Scientist: The binder covers a mostly helical surface of the target, a Sulfurimonadaceae protein with a Phage-Barnase-EndoU-ColicinE5/D-RelE like nuclease 3 domain.

The target sequence is MPKQLICDLMKVALSDSRSQDYITFPLHEKCIRRVHAILNLNLTGYQCYIHCNDIRHVYNRHPLDHHYLCYIPDILKNFNRIEKENTTDRRTGKSQLVYKFYKKYNGNVVKLVKVRVHQDKTINLKTLFTIGDEGQ

The starting nanobody, numbered sequentially, is QVQLVESGGGLVQAGGTLKLSCAASGSTSNINIMAWYRQAPGKQRELVASIFFDVKPYYADSVKGRFTISKDNAENTLYLRMNSLKPEDTAVYYCKAIPLPDDEPISYWGQGTQVTVSS

Colleague: All structures and outcomes here are predictions, with no binding measurements behind them. The nanobody's CDR2 lies along target residues C7 to S15 and reaches Y59, P63 and H66, while CDR3 meets K3, Y68, Y71 and Y105. Each mutant is compared with the reference, the best design so far.

Scientist: What does L100E/D102S/P105I do in CDR3?

Colleague: It underperforms in silico and cannot be placed reliably. In the reference, L100 rests against target C70 and Y71, D102 forms a salt bridge with K3, and P105 nestles among tyrosines. Any of the substitutions could be responsible.

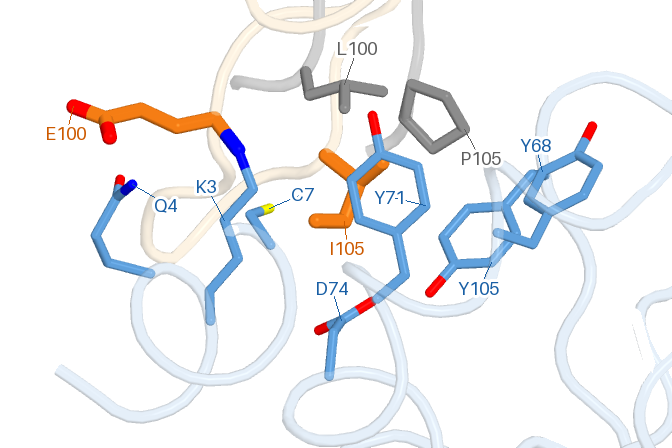
L100E and P105I near target K3, Y68, Y71 and Y105, with old side chains gray, new ones orange and target residues blue. These views use one predicted model apiece and draw its polar contacts as dashes; the discussion ignores those that don't recur across predictions.

Scientist: And F53Y in CDR2?

Colleague: It comes out behind in the prediction, with an uncertain pose. F53 sits against target C7, K11 and C70, where an added hydroxyl may lack room or a hydrogen-bond partner.

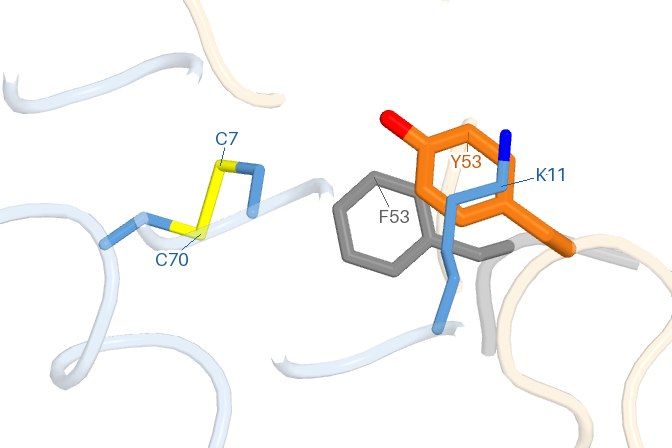
F53Y beside target C7, K11 and C70.

Scientist: What about P105S in CDR3?

Colleague: That is inferior by the score, and its placement is unclear. The proline ring lies against target Y68, Y71 and Y105. Serine probably offers them too little nonpolar surface and loosens the loop.

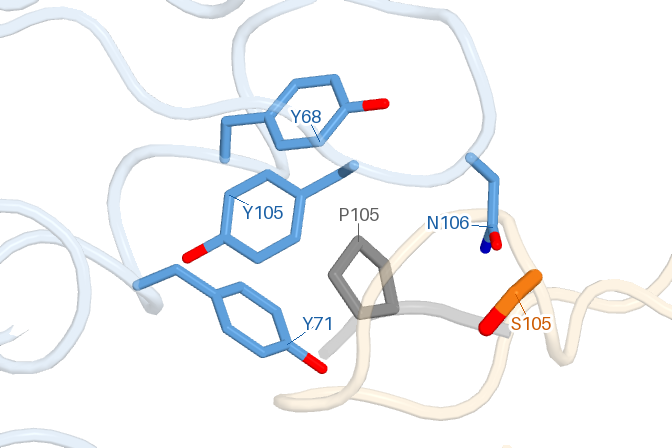
P105S, laid onto the earlier pose, near target Y68, Y71 and Y105.

Scientist: And P105I, which stays nonpolar?

Colleague: It is predicted to bind worse, again without a dependable pose. Hydrophobicity alone seems insufficient among those tyrosines; proline's compact shape or backbone constraint probably matters.

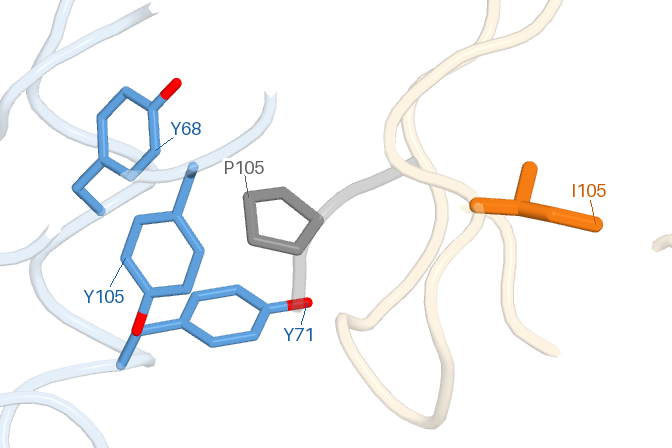
P105I, laid onto the earlier pose, near target Y68, Y71 and Y105.

Scientist: How does I33N fare in CDR1?

Colleague: It outperforms in silico and becomes the reference. I33 leans on target H67, whereas asparagine finds no lasting partner, so the contacts don't explain the gain.

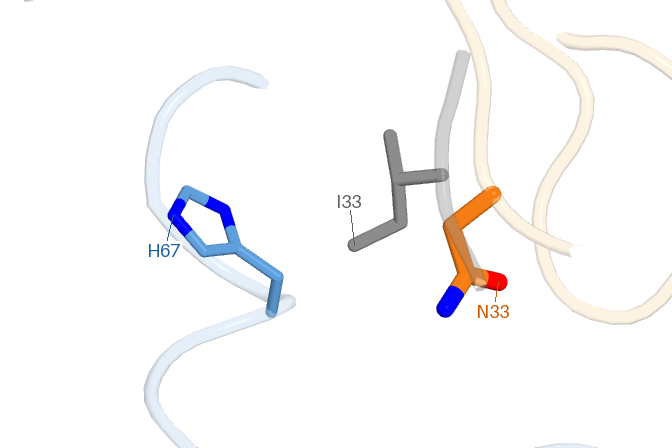
I33N beside target H67.

Scientist: What about N33I/F52I/E104G?

Colleague: This mutant is superior by the score and is carried forward. Restored I33 meets target H67 again. In CDR2, F52 touches M10, H66 and H67, while the smaller, branched I52 fits against L14, Y59 and H66. In CDR3, glycine gives up most of E104's contact with Y105, but L100 gains a backbone hydrogen bond to Y71 and P105 reaches H67. No single substitution can take the credit.

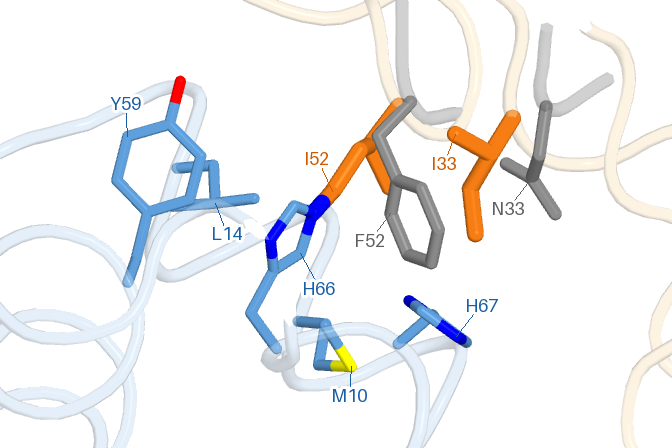
F52I and N33I near target M10, L14, Y59, H66 and H67.

Scientist: What happens with P101G in CDR3?

Colleague: It falls behind in the prediction. Glycine keeps the backbone hydrogen bonds to target K3 and Y71, and G104 adds one to Y71, but D102 loses its salt bridge with K3. Proline may hold the loop in the shape that supports that pairing.

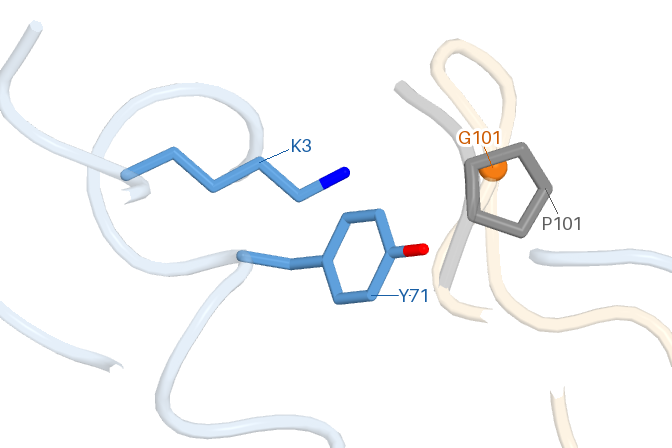
P101G beside target K3 and Y71.

Scientist: And N32D/I52L/P101G?

Colleague: The combination is predicted to bind worse. CDR1 position 32 has no persistent contact either way. L52 keeps target L14 and H66 but loses Y59, which K56 picks up. G101 retains its hydrogen bonds and G104 gains one, yet D102's salt bridge goes, as do V55's contact with S15 and I98's with H67. P101G is unfavorable alone, so the other substitutions are hard to judge.

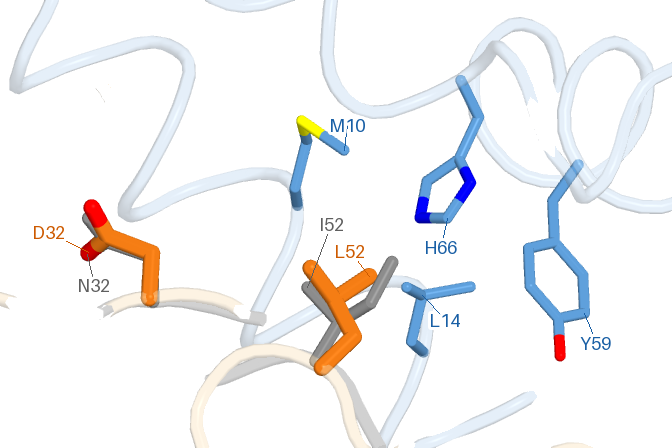
I52L and N32D, with target M10, L14, Y59 and H66.

Scientist: How about V55E in CDR2?

Colleague: It is inferior by the score. Valine covers target K11, L14 and S15, whereas glutamate only grazes S15. Despite the nearby lysine, this patch appears to prefer a compact nonpolar group to a negative charge.

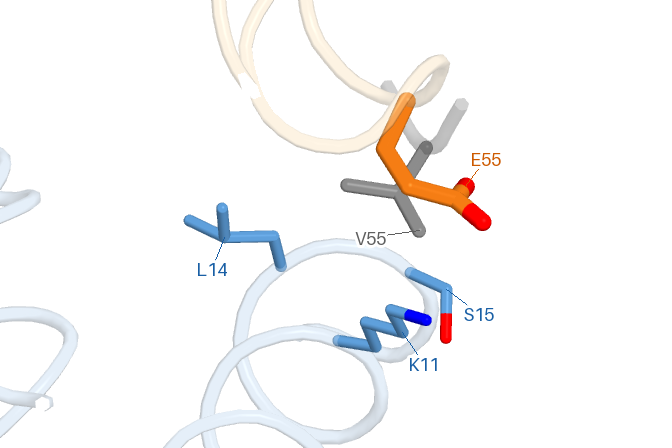
V55E near target K11, L14 and S15.

Scientist: What does F53G/Y58T/G104A do?

Colleague: It underperforms badly in silico, with no trustworthy placement. CDR2 loses two aromatic rings: F53 against target C7, M10 and K11, and Y58 against Y59 and P63. That plausibly costs much buried surface, although alanine at the peripheral position 104 could also disturb CDR3.

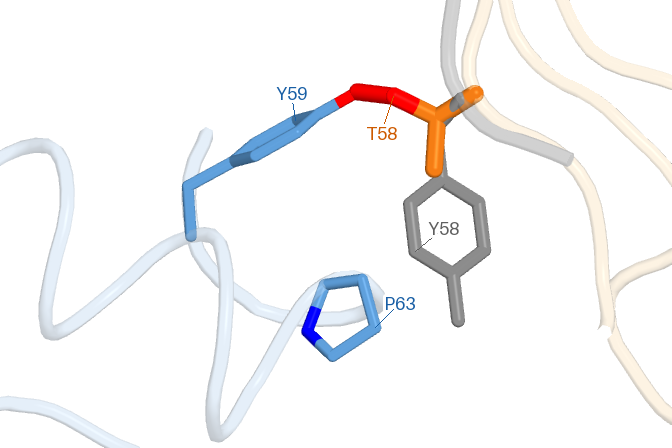
Y58T near target Y59 and P63.

Scientist: And N30S in CDR1?

Colleague: It is about level in the prediction, so the reference stays. Neither small polar side chain engages the target consistently.

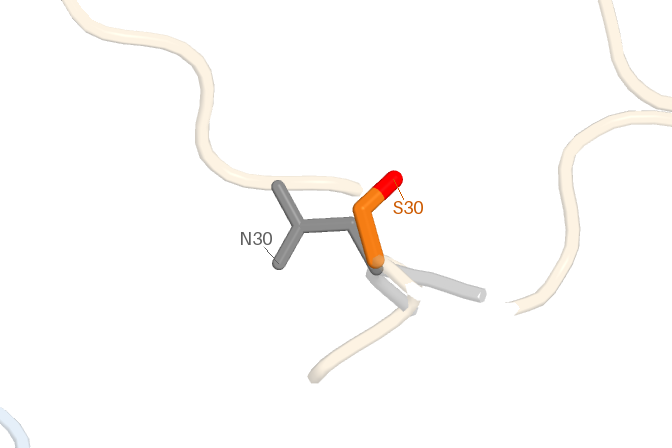
N30S, with no target residue close enough to draw.

Scientist: What about P101E in CDR3?

Colleague: It is predicted to bind far worse. Its backbone still hydrogen-bonds to target K3 and Y71, and K56 gains contact with Y59, but neighboring L100 loses its backbone bonds to both K3 and Y71. As with glycine, the disruption appears next door, suggesting that proline organizes the loop.

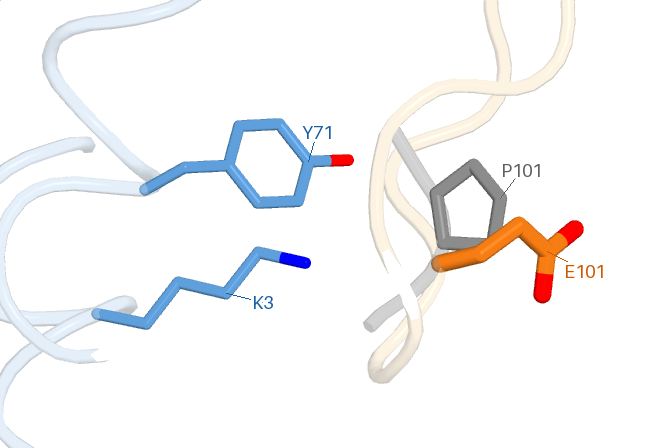
P101E beside target K3 and Y71.

Scientist: How does Y58V fare in CDR2?

Colleague: It comes out far behind in the prediction, and the pose becomes unreliable. The tyrosine ring spans target Y59 and P63, a surface that valine is probably too short to cover.

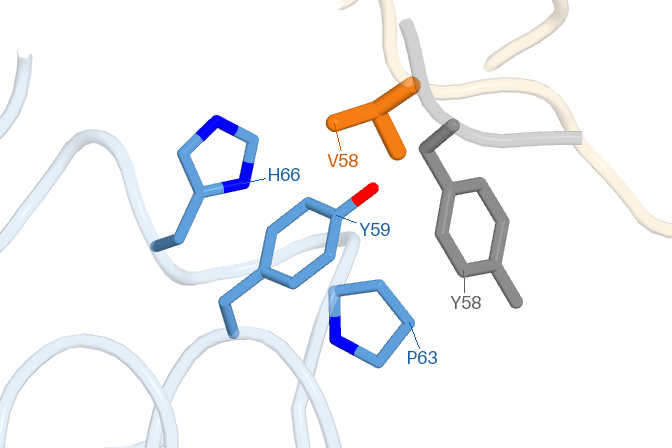
Y58V near target Y59, P63 and H66.

Scientist: And L100W/D103Q/P105I in CDR3?

Colleague: That mutant is markedly inferior by the score, with no clear placement. Tryptophan may crowd L100's site against target H67 and Y71, while D103 only skims Y105. But P105I already underperforms alone in the starting design, so the blame cannot be assigned.

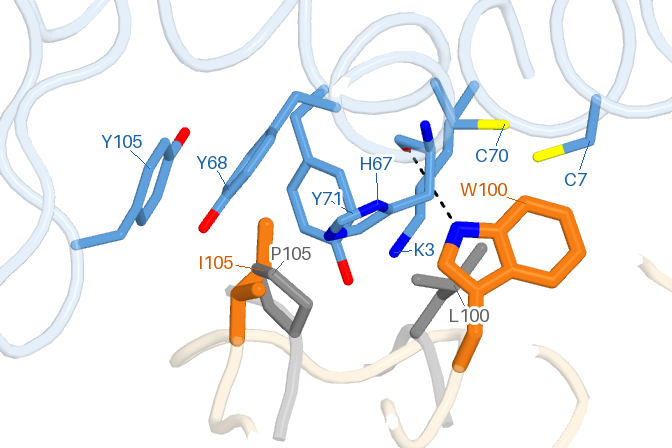
L100W and P105I near target H67, Y68, C70, Y71 and Y105.

Scientist: What does P57S do in CDR2?

Colleague: It comes out ahead in the prediction and becomes the reference. Both residues merely brush target Y59, but the binder's K56 now rests against it. Removing proline may let the backbone adjust, though that contact also appears in unfavorable mutants and cannot explain the gain alone.

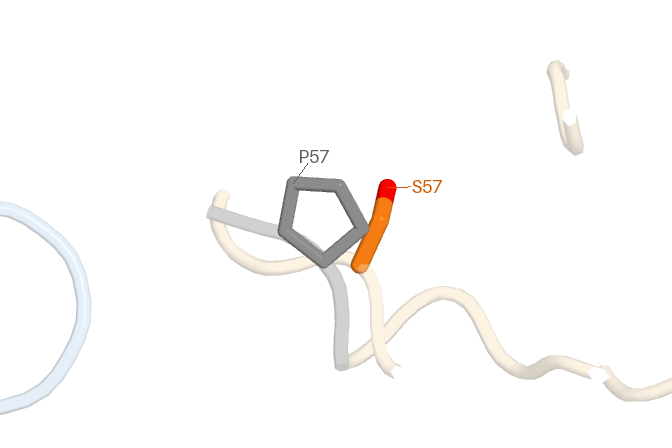
P57S, with no target residue close enough to draw.

Scientist: And D103P in CDR3?

Colleague: It is predicted to bind better and is kept. Aspartate lightly touches target Y71 and Y105, proline only Y71. I52 and V55 gain contact with L14. L100 gains C70 as F53 loses it, and L100's backbone bonds to K3 and Y71 disappear. Proline may stiffen the loop usefully, but these mixed changes leave the cause open.

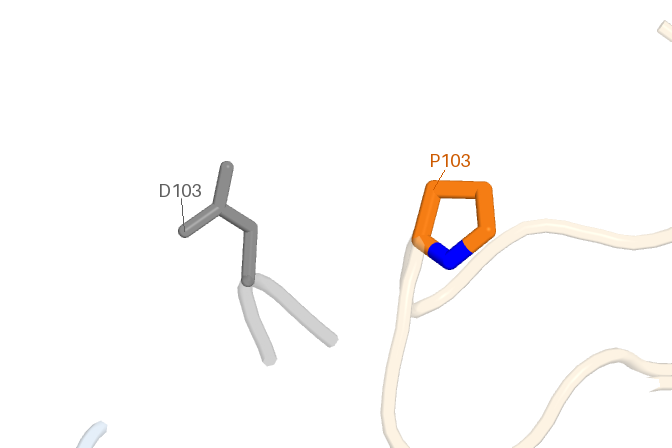
D103P, with the old binder laid onto the new pose and no target residue close enough to draw.

Scientist: Which design is best overall?

Colleague: The one carrying F52I/P57S/D103P/E104G, which is far superior to the start by the score and has a confidently predicted interface.

Its sequence is QVQLVESGGGLVQAGGTLKLSCAASGSTSNINIMAWYRQAPGKQRELVASIIFDVKSYYADSVKGRFTISKDNAENTLYLRMNSLKPEDTAVYYCKAIPLPDPGPISYWGQGTQVTVSS

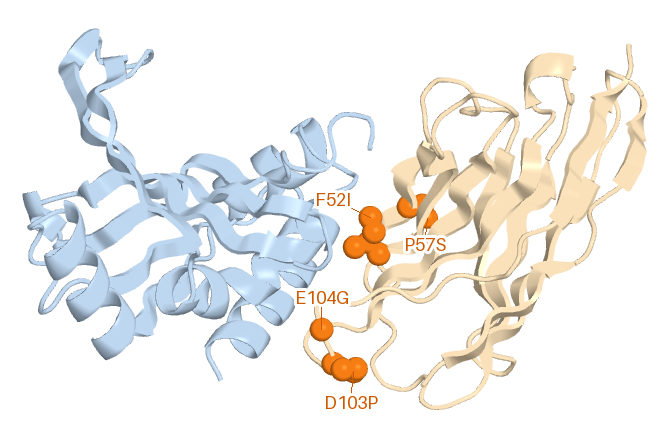
The final complex, with the target pale blue, the binder pale orange and side chains that differ from the start as orange spheres.

Scientist: So what does this target want from a binder?

Colleague: The predictions favor closely fitted, largely nonpolar contacts. In CDR2, that means phenylalanine at 53 against target C7, M10 and K11, valine at 55 over L14, and tyrosine at 58 on P63. Isoleucine at 52 fits too, though its benefit is never isolated. In CDR3, they favor proline at 101 near K3 and Y71, and at 105 among the target's tyrosines, with L100 against Y71 and the acidic D102 paired with K3.

Gains come partly from the margins, through serine at 57 and proline at 103, so proline's value depends on position. The predictions argue against a hydroxyl on F53, a negative charge at 55, a small side chain at 58, and replacing P101 or P105.